Substitutions in a minibinder against a DUF3127 domain-containing protein

The target is a DUF3127 domain-containing protein from Bacteroidota.

Target sequence: MELTGTVIALLPEVTGQGKNGMWRKQEFILEIPSQYPKKVCISLWGDKIDQADLQINQSVTASIDIESREYNSRWYTEVKAWKVDKATSGGSSSSAGGSPLPPVTTFTEDESDDLPF

Starting binder: SELERAYQEIVKVVNEFMDGEASPEETRRKINDAFDRFQEVYDREGSSEEDERLLHNAPSLVFFVLEELDQ

Computed backbone of the complex, before any changes:
């Protein structure tokens, strides 16, 4: 299953150390464009973290597996990526980070009930 | 914190599994028991953003181990 979207957050890497090496997990938040954009938290494990080399604002396609397990009458769901492909962005974002919205003055400052003069 | 210690018990089971130190059956029992204890502590006293992050991460470690055992 594949999801395509924009990386909007990178969560802190989680690690542990065994005798034979370390395990690593990192999650990222992928925003899926639509009429109602959705956010998906996706996990990467081990060397896939380095292979993905994710950066915030990147467009990517994540190949994922979705699984749920029940514990004590509670269901837990994980979305795990086994591959991430970077989409070629059609141009560099030259805008400052955090889009400077033009001031859209909603004209509905409520002055229309007053006489226009 | 008690929740962080319970979380580290889960991490310990994952590490023992990765090292091949426990049988599959022992690993399954340990990971389930460790998560049950973590869940109990969270329900009793979890409230901070850090506690929520631990609750978010702990199942992922359990899934990692159980997925490997089920293959």
């Amino acid at each position: 299953m594949e999801l395509t979207g924009t990386v909007i957050a990178l969560l802190p890497e989680v690690t542990g150390q065994g005798k034979n090496g370390m395990w690593r997990k990192q999650e990222f938040i992928l925003e899926i464009p639509s009429q109602y954009p959705k956010k998906v938290c996706i996990s990467l494990w081990g060397d896939k973290i380095d292979q993905a080399d994710l950066q915030i604002n990147q467009s990517v396609t994540a190949s994922i597996d979705i699984e749920s397990r029940e514990y004590n009458s509670r269901w837990y769901t994980e979305v795990k990526a086994w591959k991430v492909d970077k989409a070629t962005s059609g141009g560099s974002s030259s805008s400052a980070g955090g889009s400077p919205l033009p001031p859209v003055t909603t004209f509905t400052e409520d002055e229309s009930d007053d006489l226009p003069f | 914190s008690e929740l962080e210690r319970a979380y580290q018990e889960i991490v310990k089971v994952v590490n023992e599994f990765m090292d091949g130190e426990a049988s599959p059956e022992e690993t399954r029992r340990k990971i389930n028991d460790a998560f049950d204890r973590f869940q109990e502590v969270y329900d009793r006293e979890g409230s901070s953003e850090e506690d929520e992050r631990l609750l978010h991460n702990a199942p992922s470690l359990v899934f990692f181990v159980l997925e490997e055992l089920d293959q």

Every structure and binding outcome here comes from computation, with none measured by experiment.

1. The first mutant is Asn15Ser/Asn32Asp. Binder Asn15 lies against target Gln17 and Gly18 and hydrogen-bonds to Trp23 and the Gln17 backbone, while Asn32 bonds to target Tyr71. Predicted affinity is about the same, so the starting binder remains the parent sequence. Ser15 keeps only the Trp23 bond and Asp32 still reaches Tyr71, suggesting that the lost contacts matter little, unless the substitutions offset each other.

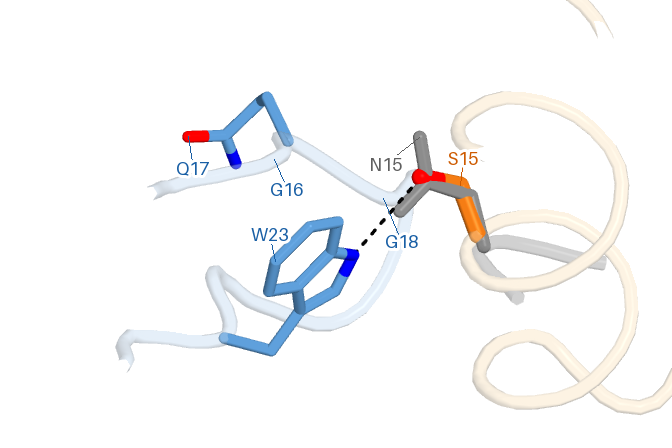
Asn15Ser, with the old side chain gray, the new one orange, and target Gly16, Gln17, Gly18 and Trp23 blue. Throughout, dashed lines are the polar contacts of just the one model drawn; the text follows the consensus of the predictions, so the two can differ.

2. In Asp19Ala/His56Arg, the original aspartate touches target Gly18 and Lys19 and bonds to the backbone of Lys19 and Asn20, and the histidine hydrogen-bonds to target Glu27. Computed binding goes up sharply, making this the parent sequence. Ala19 only grazes the loop, while Arg56 forms a salt bridge with Glu27 and touches target Cys41. The new charge pair is a plausible cause, though removing an aspartate that is costly to desolvate could also contribute.

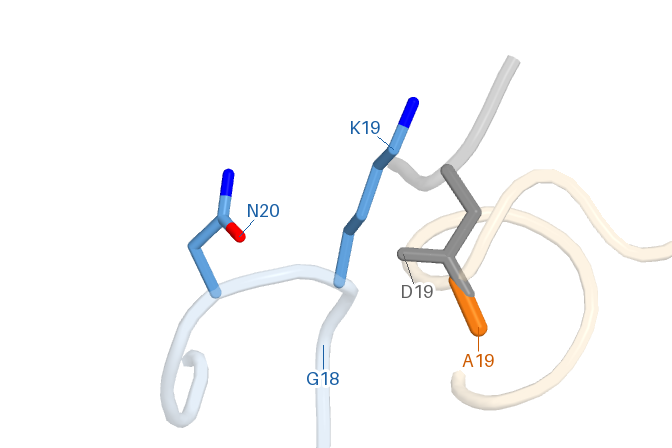
Asp19Ala beside target Gly18, Lys19 and Asn20.

3. Gln39Ile replaces a helix 2 glutamine that hydrogen-bonds to target Asn72, Tyr76 and the Tyr71 backbone. The substitution is predicted to destabilize the complex and is dropped. Ile39 makes only glancing contact with target Arg74 and Tyr76. Its side chain cannot hydrogen-bond, which probably explains the loss.

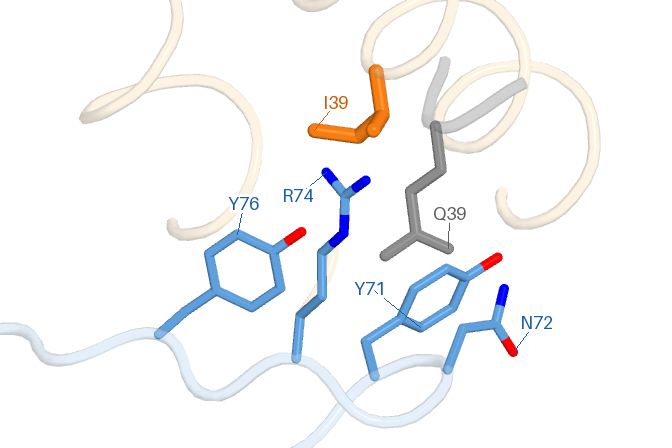
Gln39Ile among target Tyr71, Asn72, Arg74 and Tyr76.

4. Phe35Leu, also in helix 2, changes a ring that rests against target Tyr71 and Tyr76. Predicted affinity decreases, so Phe35 stays. Leucine reaches only Tyr71, and binder Asn32 loses a hydrogen bond to that residue. Spanning both tyrosines seems to take the broader aromatic surface.

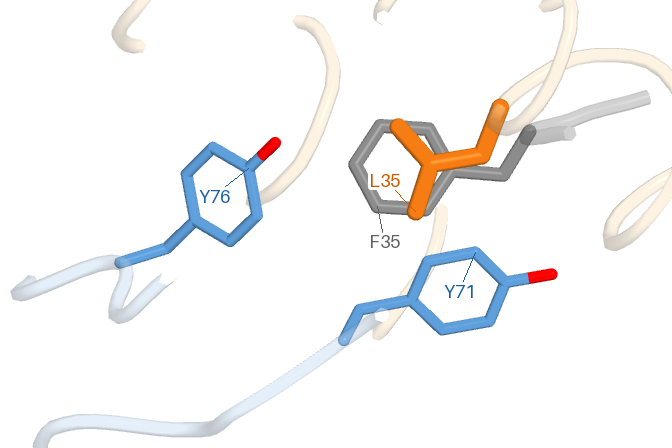
Phe35Leu with target Tyr71 and Tyr76.

5. Asn57Ile alters a helix 3 residue that hydrogen-bonds to target Lys25. Computed binding hardly moves, and the parent sequence is kept. Ile57 meets target Val14 instead, while several other contacts disappear, including the bond from binder Ser60 to target Glu78. The added hydrophobic contact may roughly balance those losses.

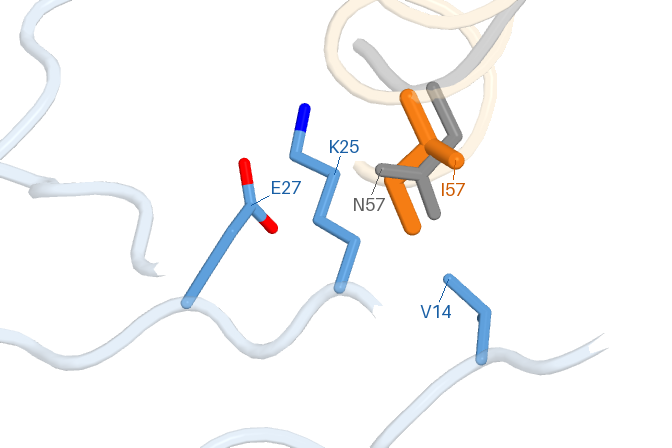
Asn57Ile near target Val14, Lys25 and Glu27.

6. Asn15Trp returns to helix 1, where the asparagine now touches target Gly16 and bonds to Trp23 and the Gln17 backbone. Predicted affinity is essentially unchanged, and Asn15 stays. The tryptophan retains only the Gly16 contact. Taken with the serine in mutant 1, this suggests that these hydrogen bonds contribute little overall.

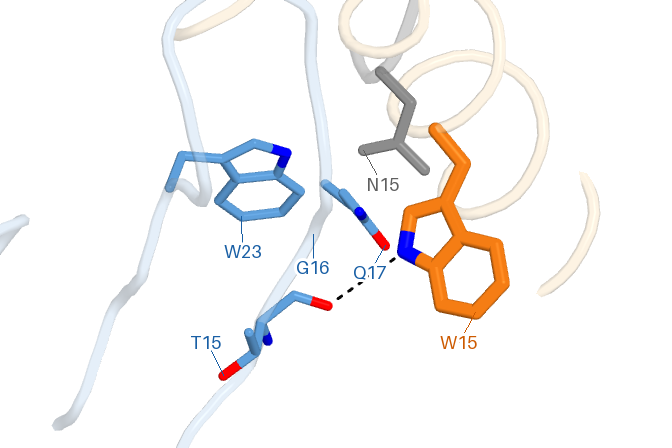
Asn15Trp alongside target Thr15, Gly16, Gln17 and Trp23.

7. Arg56Pro/Phe64Ile changes two helix 3 residues: the arginine that contacts target Glu27 and Cys41, and a ring lying against target Trp45. Computed binding goes down steeply, and neither substitution is kept. The model cannot place this binder reliably, so there are no new contacts to interpret. Proline removes the charge and probably distorts the helix, but losing the aromatic ring may also matter.

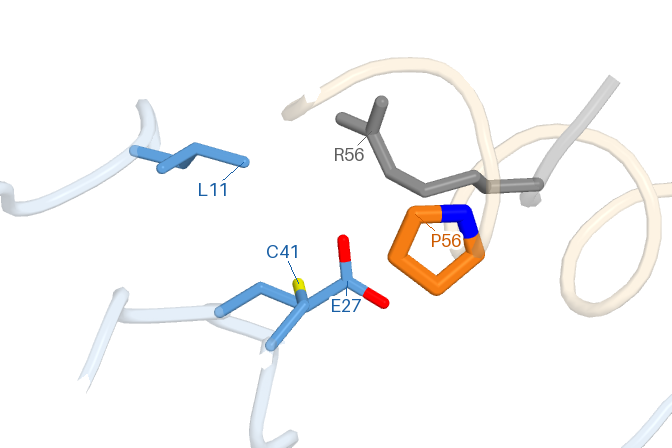
Arg56Pro with target Leu11, Glu27 and Cys41.

8. Gln39Ile/Glu67Asp combines the substitution from mutant 3 with shortening binder Glu67, which pairs with target Arg69 close to the target's own Glu67. Predicted affinity is lower, and the parent sequence stands. Asp67 preserves the salt bridge, while Ile39 touches target Tyr71 without any of glutamine's hydrogen bonds. Since Gln39Ile is unfavorable alone, it is the likelier cause.

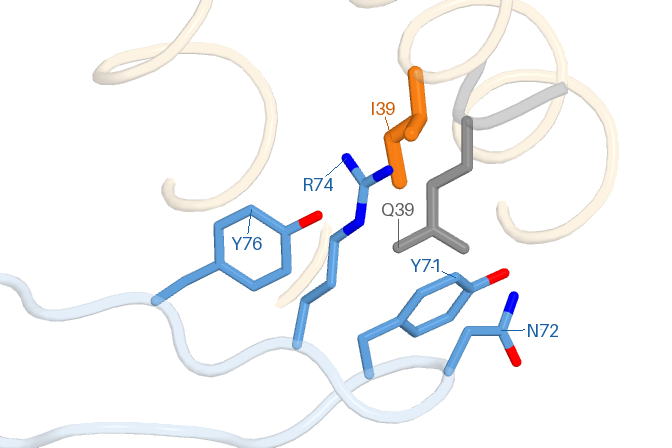
Gln39Ile in the double mutant, near target Tyr71, Asn72, Arg74 and Tyr76.

9. Tyr7Phe removes the hydroxyl from a helix 1 residue that only brushes target Val14. This is predicted to boost binding, and Phe7 joins the parent sequence. Its own contact remains marginal, but binder Asn57 gains contact with target Val14 and a hydrogen bond to Glu27. The contacts at position 7 do not explain the gain, which may be indirect.

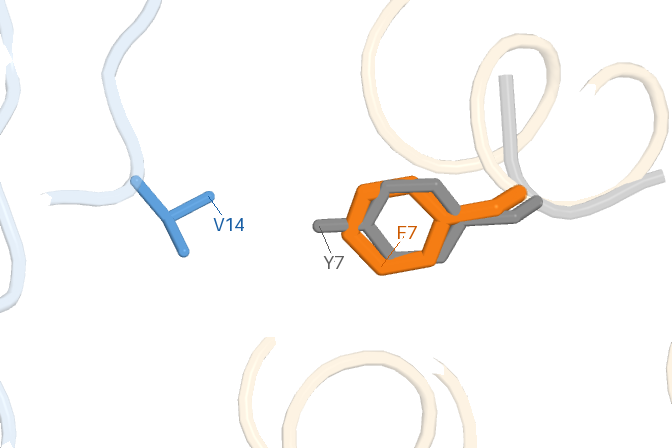
Tyr7Phe near target Val14.

10. Before Asn57His/Phe63Gln, the asparagine touches target Val14 and bonds to Lys25 and Glu27, and the phenylalanine sits against target Arg69, Tyr71 and Tyr76. Predicted affinity is far lower, so both substitutions are discarded. His57 keeps the same neighbors but loses the Glu27 bond, and Gln63 trades the ring's packing for a hydrogen bond to target Glu67. Position 57 tolerates isoleucine in mutant 5, so the missing ring is the stronger suspect.

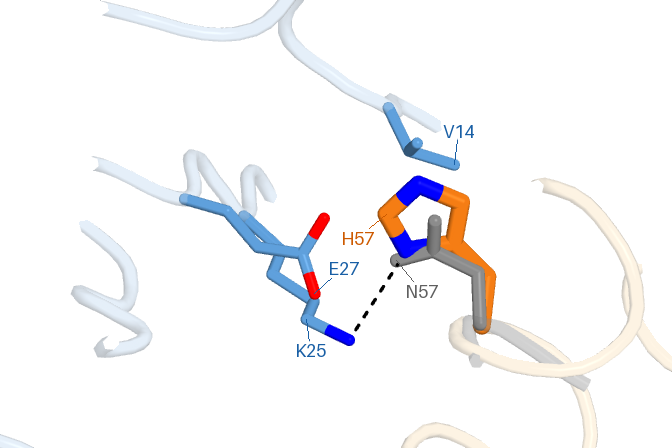
Asn57His beside target Val14, Lys25 and Glu27.

11. Ala19Asp/Glu67Asp restores the starting aspartate where alanine touches target Lys19, and shortens the glutamate paired with target Arg69. Computed binding goes down, leaving the parent sequence in place. Asp19 regains its bonds to the target loop's backbone and Asp67 keeps the salt bridge, but binder Met18 loses contact with target Trp23. The restored bonds may not repay the cost of stripping water from a carboxylate.

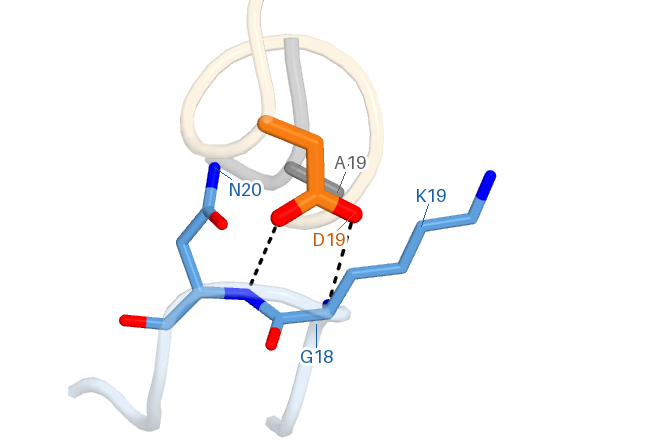
Ala19Asp next to target Gly18, Lys19 and Asn20.

12. Gln39Phe/Asp43Val replaces the glutamine bonded to target Asn72 and Tyr76, along with an aspartate one turn away that forms a salt bridge with target Arg74. The pair is predicted to diminish binding and is not carried forward. Phe39 leans on Arg74, and Val43 finds no lasting partner. As with Ile39, nonpolar contact appears to be a poor exchange for the polar interactions here.

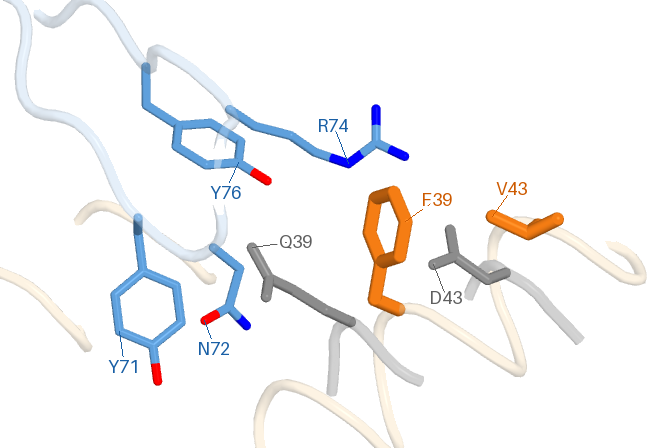
Gln39Phe/Asp43Val with target Tyr71, Asn72, Arg74 and Tyr76.

13. Phe35Leu/Phe63Tyr changes two rings that share target Tyr71 and Tyr76, with Phe63 also touching Arg69. Predicted affinity decreases greatly, and both phenylalanines stay. Leu35 reaches only Tyr71, while Tyr63 keeps Arg69 and bonds to the target Glu70 backbone but leaves both tyrosines. The drop is larger than for Phe35Leu alone on an earlier parent sequence, so the hydroxyl may draw the ring out of a useful position.

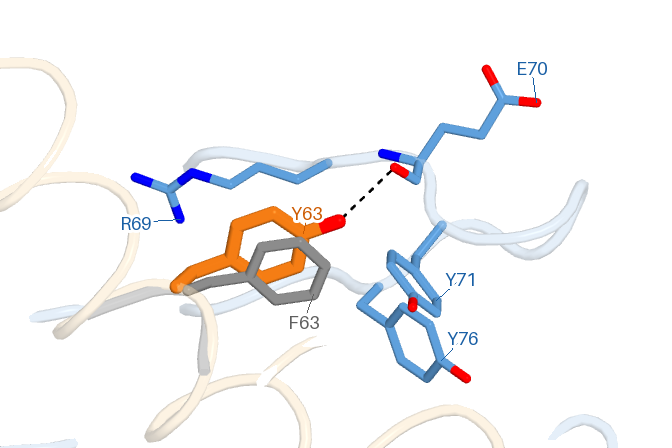
Phe63Tyr among target Arg69, Glu70, Tyr71 and Tyr76.

14. Val11Arg/Leu66His alters a helix 1 valine touching target Trp23 and a helix 3 leucine with no consistent target contact. Predicted affinity increases, and this mutant becomes the parent sequence. Arg11 hydrogen-bonds to the target Thr15 backbone, and His66 settles against target Tyr71. Arginine's reach or histidine's flat ring could be responsible, but neither is tested alone.

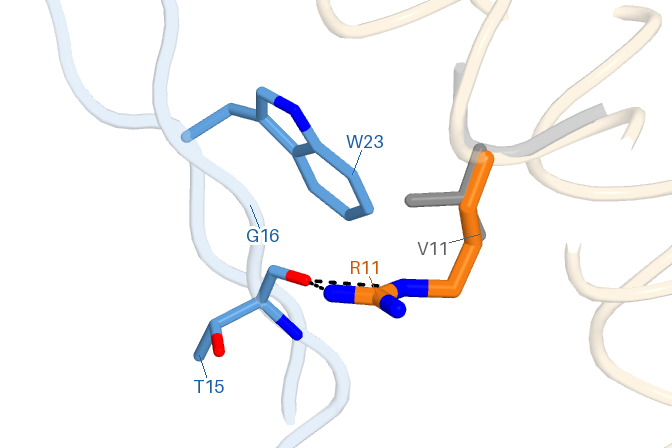
Val11Arg near target Thr15, Gly16 and Trp23.

15. In Asn32Leu/Phe64Trp, the outgoing asparagine meets target Tyr71 through packing and a backbone hydrogen bond, and the phenylalanine rests on target Trp45. The mutant is predicted to destabilize the complex severely and is set aside. Leu32 still touches Tyr71, and Trp64 reaches both target Trp23 and Trp45, yet binder Phe63 and His66 lose Tyr71. The bulkier indole may shift helix 3, or leucine may disturb the tyrosine's placement.

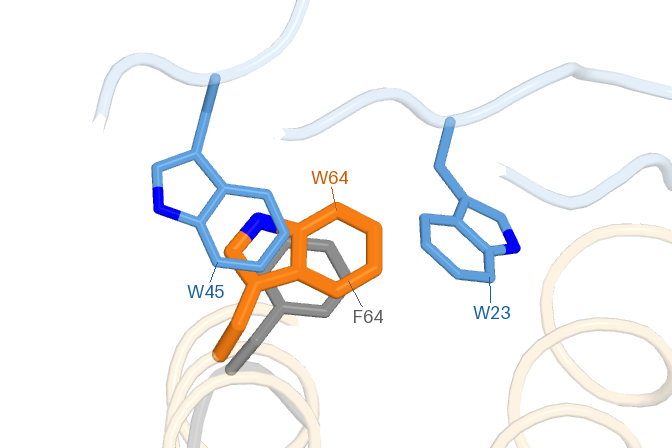
Phe64Trp with target Trp23 and Trp45.

16. Glu67Asp on its own shortens the binder glutamate, which now lies against target Arg69 and forms salt bridges with it and Lys80. Computed binding is about level, and the glutamate stays. Asp67 keeps only the Arg69 bridge, which apparently suffices. Although the parent sequences differ, this points toward Ile39 and Asp19 as the liabilities in mutants 8 and 11.

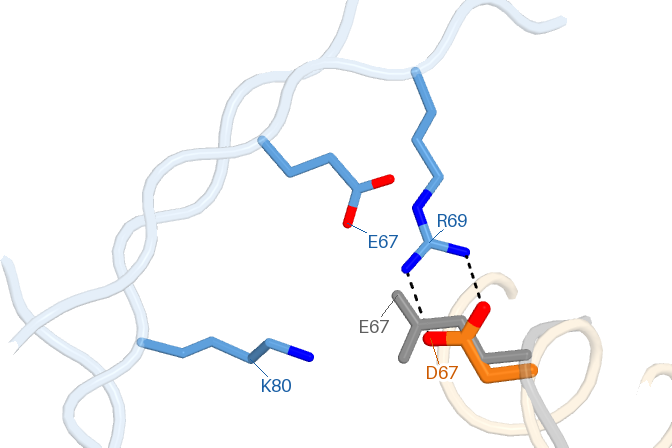
Binder Glu67Asp beside target Glu67, Arg69 and Lys80.

The best design is mutant 14, which carries Tyr7Phe/Val11Arg/Asp19Ala/His56Arg/Leu66His. Its interface is modelled with confidence, and its predicted affinity is far higher than that of the starting binder.

Final binder: SELERAFQEIRKVVNEFMAGEASPEETRRKINDAFDRFQEVYDREGSSEEDERLLRNAPSLVFFVHEELDQ

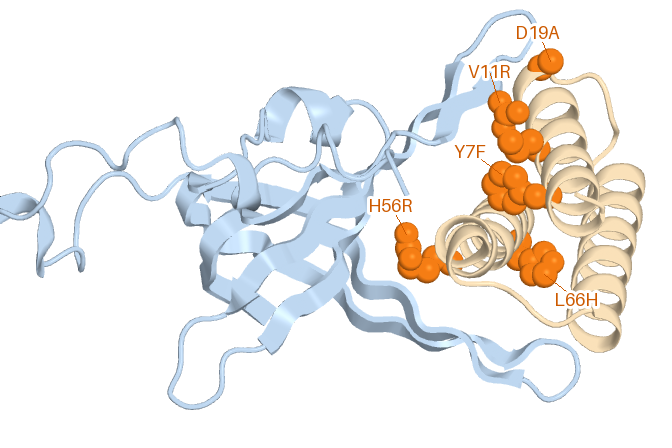
The final complex, with the target pale blue, the binder pale orange and the substituted side chains as orange spheres.

Against this target, the predictions favor aromatic packing supported by matched polar contacts. Binder Phe35 and Phe63 cover target Tyr71 and Tyr76, with His66 alongside, and Phe64 meets target Trp45. Position 39 is best served by a hydrogen-bonding side chain such as glutamine. Binder Arg56, Asp43 and Glu67 supply opposite charges for target Glu27, Arg74 and Arg69, respectively. In helix 1, the favored residues are Phe7, Arg11 and a small, neutral Ala19, although only Phe7 is tested alone. Positions 15 and 57 allow some variation, and either acid serves at 67.

The predictions argue against leucine at 35, hydrophobic replacements at 39 and, on evidence from double mutants, polar groups at 63 and aspartate at 19. Arg56Pro/Phe64Ile and Asn32Leu/Phe64Trp are strongly disfavored as pairs, so Asn32, Arg56 and Phe64 are safest left in place.